Tuning a minibinder against a DUF3224 domain-containing protein

The target is a DUF3224 domain-containing protein from an Acidobacteriota bacterium, possibly a single domain of the full protein.

Target sequence: MADATGAFEAKHTANTYSRTAEGDLVINAHFEGAGTGFDALFGTLSLTQKLSEAGATSGTCTWTGQSFQKDGATLGALADGTWEQLPGENKWKVVFNGEISNGDRIRTEGVIDLAAPLYTGSIFPA

Starting design, a minibinder of 86 residues: MKVELSKSVIDLIEDLGDTAEEQAANDPELFELRAETLAFMMPEDSEASDALAAFAEDYRENYENMSPKEARDRLRELLDEILADQ

Folding the sequences together gives this model.
């Protein structure tokens, strides 16, 4: 039984890094791809870690992004979620709950595979 | 029957086709997810969407009896047909 209403796949293109005012490490993973109803997707998965916890295998993260629809509309997306590294692999399960600028709320479930490098996922209505 | 796919989607199709055997061998669950994802990126109710979804379902149910080479060959046949219509 499948509840998904769409899907996406994006290439991991780069990481950028910064520090918070508290001195914590900010990691921004950037993606570009496509999905159901949109020809272009650009976005960033961000997470913050204390340096001492940089070896963590799970945590919280945020998504900020845009999608460019086939009808010419531009939508923005903001989401909050969690990530969990698959044991012994350079792969991460990521779950987001978010809001689209058109008022829709969505949940996504996906996998980042660093060796690919890709982020592939399913889109569910929330 | 012919639908225009964006370059972005065509690039994803080509990437999966090129990496299918390795991905099926190393991560069959992700391989299945990627095939299902492409099905969702095809036009709604298209033959391409139906064929990819059917492949993903068959793979999920039968991967224990389908070698990575067999999985690649079946998927590449579908993907080649999709690309030929572009």
């Amino acid at each position: 039984m499948a509840d998904a209403t769409g899907a996406f796949e994006a290439k991991h293109t780069a990481n950028t890094y910064s520090r918070t005012a508290e001195g914590d490490l900010v990691i921004n993973a950037h993606f570009e791809g496509a999905g159901t109803g949109f020809d272009a997707l650009f976005g960033t998965l961000s997470l913050t870690q204390k340096l001492s916890e940089a070896g963590a295998t799970s945590g919280t993260c945020t998504w900020t992004g845009q999608s460019f629809q086939k009808d010419g509309a531009t939508l923005g997306a903001l989401a909050d979620g969690t990530w969990e590294q698959l044991p012994g692999e350079n792969k991460w399960k990521v779950v987001f709950n978010g809001e689209i600028s058109n008022g829709d709320r969505i949940r996504t479930e996906g996998v980042i595979d660093l060796a690919a490098p890709l982020y592939t996922g399913s889109i569910f209505p929330a | 029957m012919k639908v225009e796919l964006s370059k972005s989607v065509i690039d994803l199709i080509e990437d999966l086709g090129d990496t299918a055997e390795e991905q099926a061998a190393n991560d069959p669950e992700l391989f299945e997810l990627r095939a299902e994802t492409l099905a969702f990126m095809m036009p709604e109710d298209s033959e391409a969407s139906d064929a990819l979804a059917a492949f993903a379902e068959d793979y999920r149910e039968n991967y224990e009896n389908m070698s990575p080479k067999e999985a690649r060959d079946r998927l590449r046949e579908l993907l080649d047909e999709i690309l030929a219509d572009q």

Every structure and every effect on binding described here is a computed estimate, presumably reasonable but never measured.

The starting design lays two helices across a surface made mostly of strands. Throughout, target residues are labelled as such, and all others belong to the binder. On helix 2, Thr37, Phe40 and Met41 together cover target Ala4 through Glu9, and Arg34 forms a salt bridge with target Glu9. Leu30 rests on target Val111 and Asp113, and Leu33 on target Thr120.

On helix 1, Ser8 hydrogen bonds to the backbone of target Asp39, while Leu12 lies against target Glu9. Two loop residues complete the interface: Ser6 touches target Asp39, and Asp27 pairs with target Lys91.

Trial 1. D15Q/Q23R changes two helix 1 residues: Asp15, which grazes target Leu118, and Gln23, which grazes target Asp113. The variant ranks far worse than the starting design and is dropped. It has no reliable predicted pose, and the faint original contacts do not explain so large a loss.

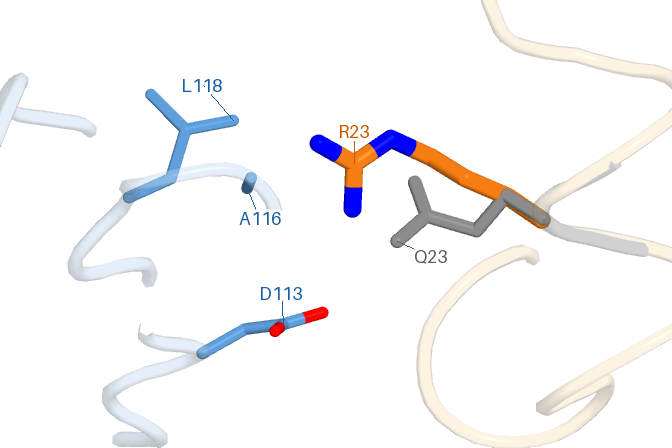
Q23R, overlaid on the earlier design's pose, with the old side chain in gray, the new one in orange and target Asp113, Ala116 and Leu118 in blue. Each close-up shows one of several predicted models, with close polar atoms joined by dashes; the text goes by what most predictions agree on, which may be fewer bonds.

Trial 2. L12I replaces the helix 1 leucine lying against target Glu9 with its isomer. This ranks better and becomes the best design so far. Ile12 keeps the same contact, while elsewhere Leu30 leaves target Val111 and Asp27 comes close to the like charge of target Asp113. None of that clearly explains the gain, though branching nearer the backbone may fit this spot more snugly.

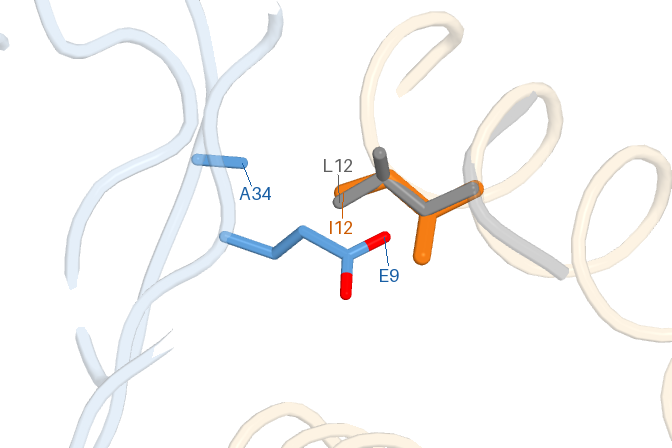
L12I beside target Glu9 and Ala34.

Trial 3. L30R/L33I edits two helix 2 leucines, which rest on target Asp113 and Thr120 respectively. The pair ranks far worse, so both leucines stay. Arg30 gains a salt bridge with target Asp113 and touches target Ala116, but Ile33 hardly reaches target Thr120, and Thr37 loses its packing there too. The new charge pair may not repay the lost packing, although either edit could be responsible.

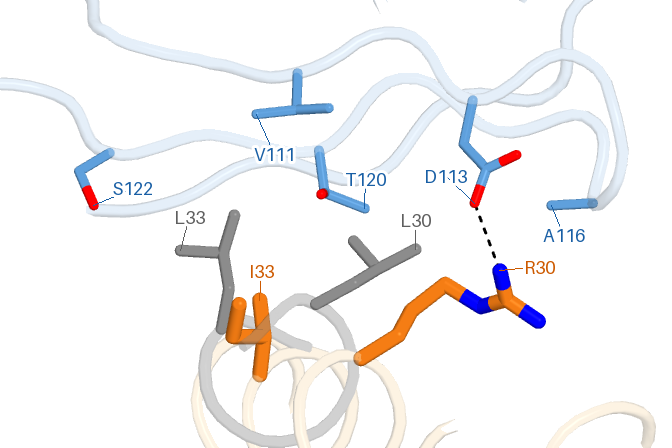
L30R/L33I among target Val111, Asp113, Ala116 and Thr120.

Trial 4. F40M alters the helix 2 residue that covers target Ala4, Thr5, Gly6 and Ala7 and makes a backbone hydrogen bond to target Thr36. The design ranks better, and Met40 is carried forward. Its contacts are the same as before. A flexible methionine plausibly settles over these small strand residues more easily than a rigid ring.

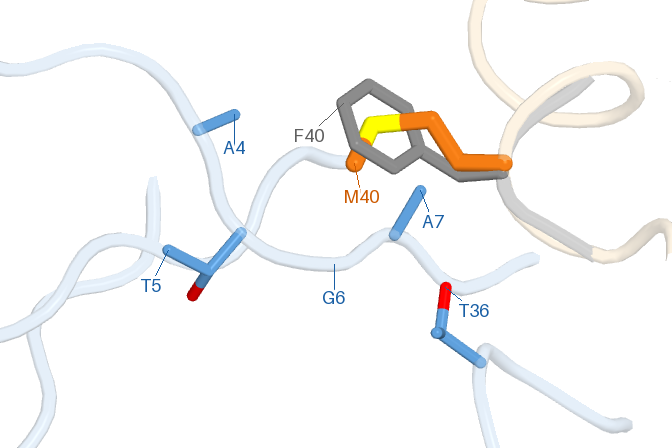
F40M with target Ala4 through Ala7 and Thr36.

Trial 5. S6E puts glutamate in place of the loop serine that touches target Asp39. It ranks far worse and is discarded. Glu6 still lies against that aspartate, bringing two negative charges together. Repulsion is a likely cause, and the longer side chain may also be hard to accommodate.

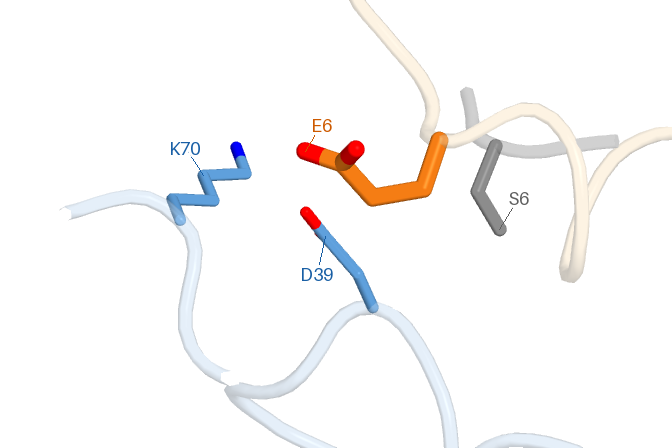
S6E near target Asp39 and Lys70.

Trial 6. D27S/L30F changes loop residue Asp27, which pairs with target Lys91 close to target Asp113, and Leu30, which rests on that same aspartate. The result ranks far worse, and neither edit is kept. The binder can no longer be placed with confidence. Serine cannot supply the salt bridge and phenylalanine may be too bulky, but the two effects cannot be separated.

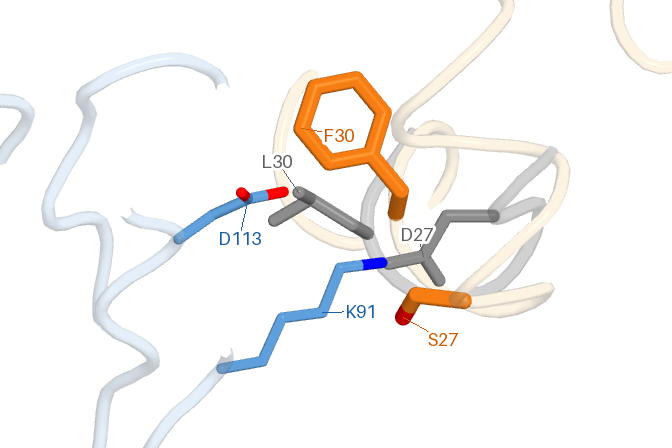
D27S/L30F with target Lys91 and Asp113.

Trial 7. L33Y/M40F places two aromatic rings on helix 2, where Leu33 meets target Thr120 and Met40 covers target Ala4 through Ala7. This ranks worse than the best design so far and is set aside. Tyr33 contacts target Thr120 and Gly121 and adds hydrogen bonds to target Ser122, while Phe40 retains the contacts of methionine. Undoing the edit from trial 4 probably contributes to the loss, and the new hydrogen bonds evidently do not make up for it.

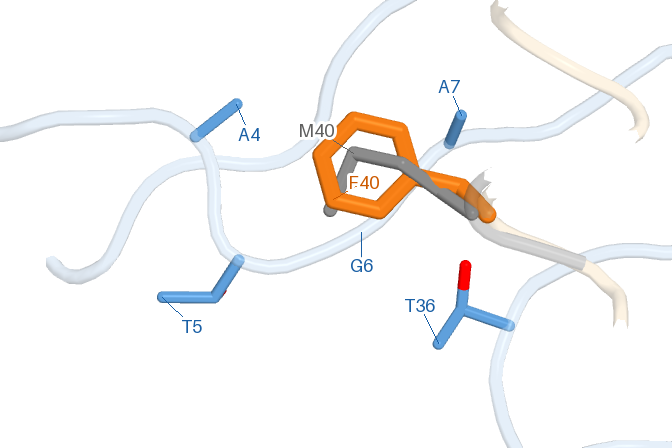
M40F with target Ala4 through Ala7 and Thr36.

Trial 8. S6N/L30H replaces the serine beside target Asp39 and the leucine beside target Asp113. The combination ranks far worse and is dropped. Asn6 hydrogen bonds to both the side chain and the backbone of target Asp39, and His30 trades the leucine's packing for a hydrogen bond to target Thr120. Polar groups must give up water to form such bonds, so these may bring little net benefit. Which edit costs more is unknown.

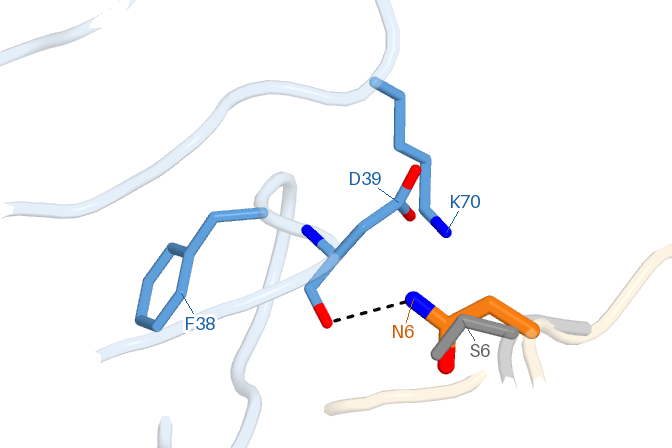
S6N next to target Phe38, Asp39 and Lys70.

Trial 9. S8K/V9I enlarges two neighbors on helix 1. At this stage Ser8 only skims target Gly33, Ala34 and Asp39, and Val9 scarcely reaches target Ala34. The variant ranks better, and both edits join the best design so far. Lys8 forms a salt bridge with target Glu32 and lies across target Gly33, Ala40 and Phe42, while Ile9 now sits against target Ala34. Ser6 also gains a hydrogen bond to the backbone of target Asp39. Together the larger side chains seem to fill space that was underused.

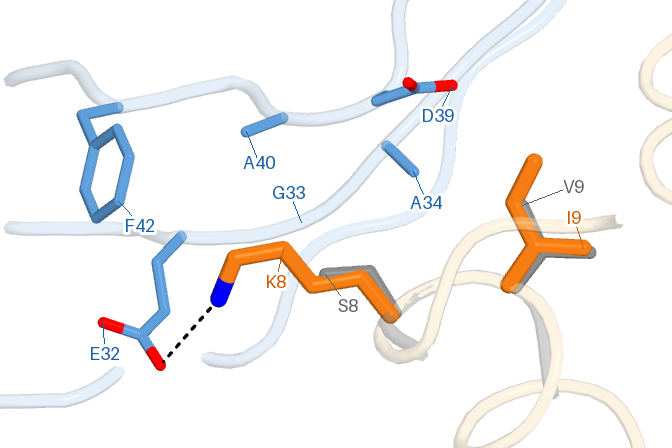
S8K/V9I among target Glu32, Gly33, Ala34, Ala40 and Phe42.

Trial 10. D27E/L33E lengthens the loop acid paired with target Lys91 and puts a charge where Leu33 meets target Thr120. The ranking is about the same, and the edits are not adopted. Glu27 preserves the salt bridge and remains near target Asp113. Glu33 only brushes target Thr120 and Gly121, and Leu30 and Thr37 lose packing in that area, although Thr37 regains target Phe8. Close packing at position 33 therefore looks dispensable, which casts some suspicion on Arg30 in trial 3.

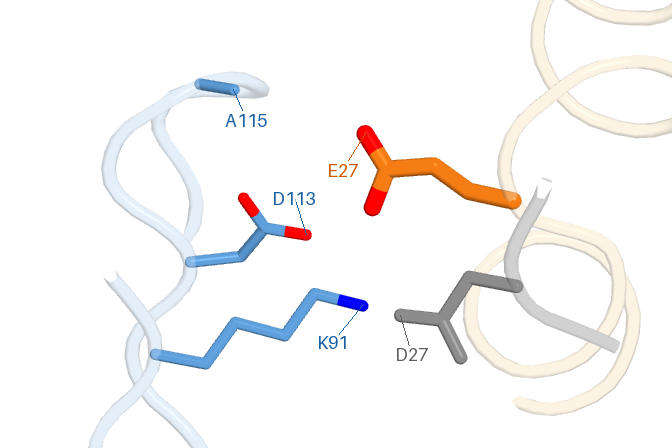
D27E near target Lys91, Asp113 and Ala115.

Trial 11. K8H/I9Y returns to helix 1, where Lys8 pairs with target Glu32 and covers target Gly33, Ala40 and Phe42, and Ile9 touches target Ala34. This ranks better and becomes the best design so far. His8 keeps the packing without the salt bridge. Tyr9 stays on target Ala34 and adds a hydrogen bond to the backbone of target Gly35, and the helix 2 contacts shift a little. The charge pair thus appears unnecessary, and the rings may suit the surface better, though neither can be credited alone.

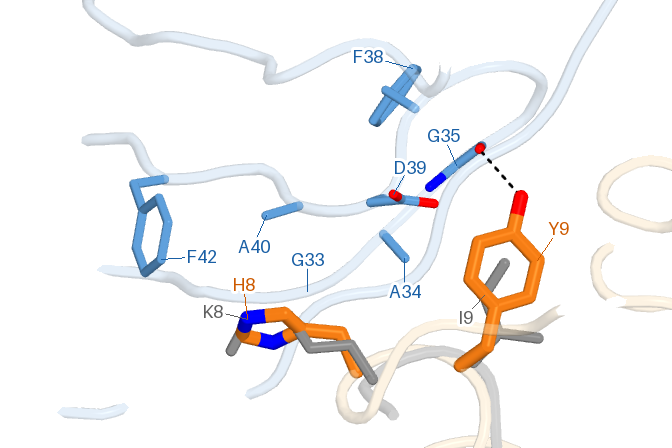
K8H/I9Y with target Gly33, Ala34, Gly35, Ala40 and Phe42.

Trial 12. Y9Q/M40A replaces the tyrosine on target Ala34 and Gly35 and the methionine over target Ala4 through Ala7. The design ranks far worse, so Tyr9 and Met40 remain. Gln9 gives up the tyrosine's contacts and hydrogen bonds to target Lys70, while Ala40 retains only the backbone hydrogen bond to target Thr36. Uncovering two patches at once is the likely cost.

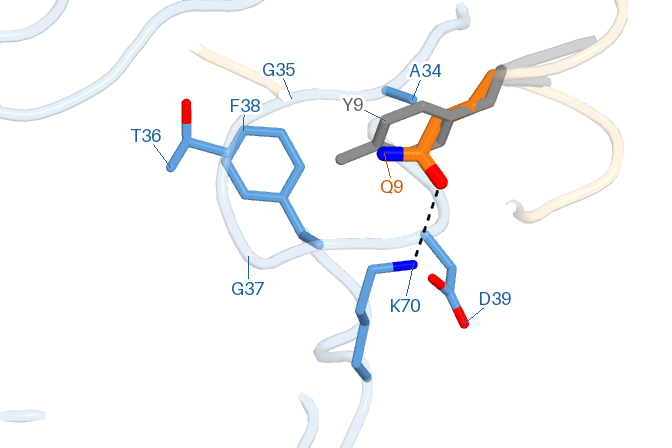
Y9Q near target Ala34, Gly35 and Lys70.

Trial 13. S6F introduces a large ring where Ser6 touches target Asp39 and hydrogen bonds to its backbone. The edit ranks far worse and is rejected. No dependable pose emerges. Considered alongside the glutamate and asparagine variants, this suggests that the loop position needs a small side chain, although asparagine was only tried with a second edit.

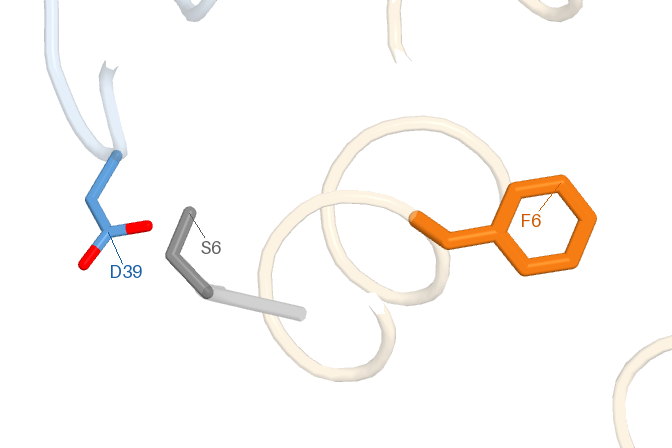
S6F, overlaid on the earlier design's pose, beside target Asp39.

Trial 14. D27Q/L33W neutralizes the partner of target Lys91 and enlarges Leu33, which now lies on target Val111 and Thr120. It ranks worse, leaving the best design so far unchanged. Gln27 has no salt bridge and makes only faint contact. Trp33 hydrogen bonds to target Thr120 and touches target Gly121, while Leu30 and Met40 each lose some packing. Both the missing charge and the added bulk could contribute.

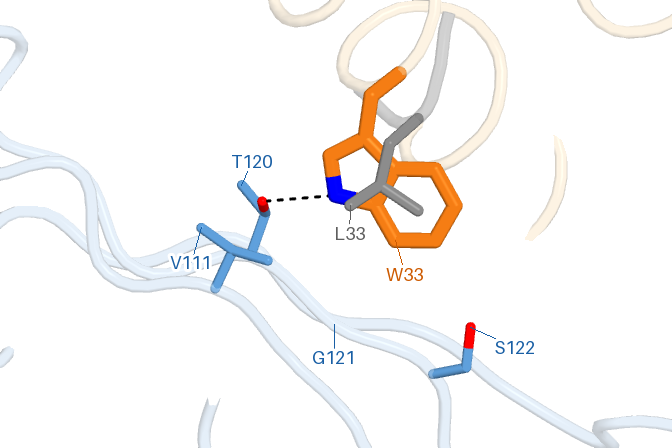
L33W with target Val111, Thr120, Gly121 and Ser122.

Trial 15. H8F/Y9H exchanges both rings on helix 1, where His8 covers target Gly33, Ala40 and Phe42 and Tyr9 engages target Ala34 and Gly35. The variant ranks roughly level with the best design so far and is not carried forward. Phe8 covers the same patch plus target Glu32, and His9 reproduces the tyrosine's packing and hydrogen bond. These positions seem to accept different rings that do the same jobs.

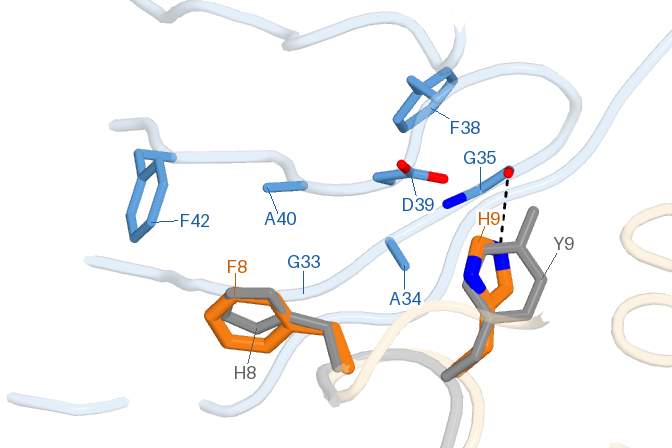
H8F/Y9H with target Gly33, Ala34, Gly35, Ala40 and Phe42.

Trial 16. Q23T/R34H edits Gln23 on helix 1, lightly touching target Ala116 and Leu118, and Arg34 on helix 2, which pairs with target Glu9 and leans on target Leu118. The pair ranks far worse and is discarded. The predicted placement is too uncertain to show new contacts. Histidine is shorter than arginine and mostly neutral, so a lost salt bridge is a plausible cause. However, Gln23 also changes in trial 1, and its role cannot be excluded.

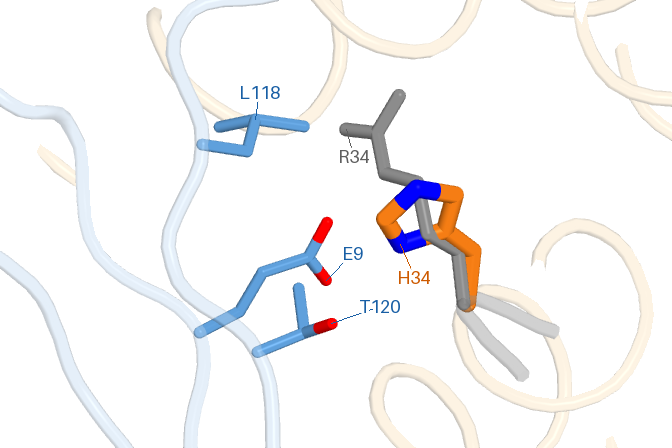
R34H among target Glu9, Leu118 and Thr120.

Trial 17. M41W substitutes tryptophan for the helix 2 methionine that contacts target Ala7, Phe8, Ala34 and Gly35. This ranks far worse, and Met41 stays. There is no trustworthy pose to inspect. Methionine spans two stretches of the target chain here, and a broad, rigid ring probably cannot fit without displacing the helix.

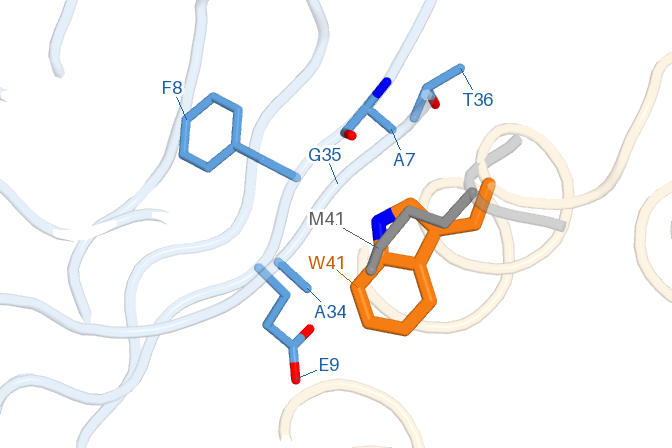
M41W with target Ala7, Phe8, Ala34 and Gly35.

Trial 18. E4Q removes the charge from a loop glutamate that just reaches target Lys70. The ranking is essentially unchanged, and Glu4 is retained. Gln4 makes no consistent contact with the target, suggesting that this peripheral charge matters little.

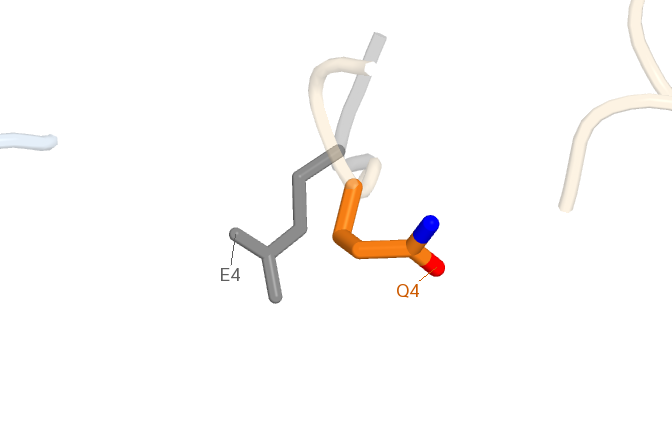
E4Q, with no target residue close enough to be drawn.

The best design overall comes from trial 11 and carries S8H/V9Y/L12I/F40M relative to the start. It ranks far better than the starting design, and its interface is predicted with confidence.

Final sequence: MKVELSKHYIDIIEDLGDTAEEQAANDPELFELRAETLAMMMPEDSEASDALAAFAEDYRENYENMSPKEARDRLRELLDEILADQ

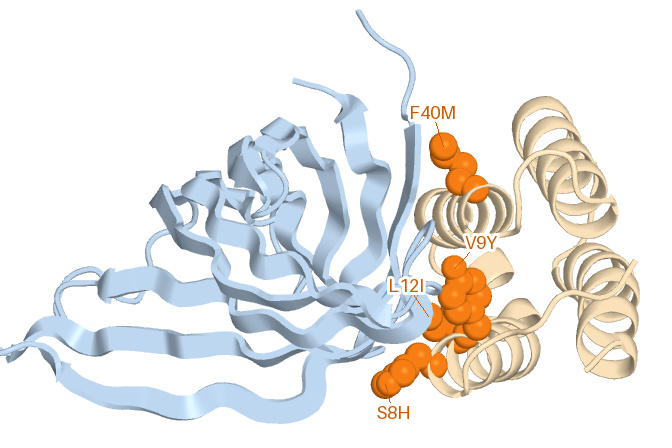
The whole final complex, with the target in pale blue, the binder in pale orange and the side chains that differ from the start as orange spheres.

For this target, the predictions favor close coverage of its small surface residues. On helix 2, that means methionine at position 40 over target Ala4 through Ala7, and another at position 41 reaching target Ala34 and Gly35, with Thr37 alongside. On helix 1, they favor isoleucine at position 12 and a pair of rings: one at position 8 covering target Gly33, Ala40 and Phe42, and one at position 9 that can also hydrogen bond to the backbone of target Gly35.

Around this core, the best-ranked designs keep a small serine at position 6, an acid at position 27 for target Lys91, Arg34 for target Glu9, and leucine at position 30. The evidence for the last three comes only from paired edits, as does the case for leaving Asp15 and Gln23 alone and keeping large rings out of position 33. The predictions argue against acidic or bulky residues at position 6 and tryptophan at position 41. They also discourage choosing an edit merely because it adds a hydrogen bond or salt bridge, since several variants gain one and still rank worse.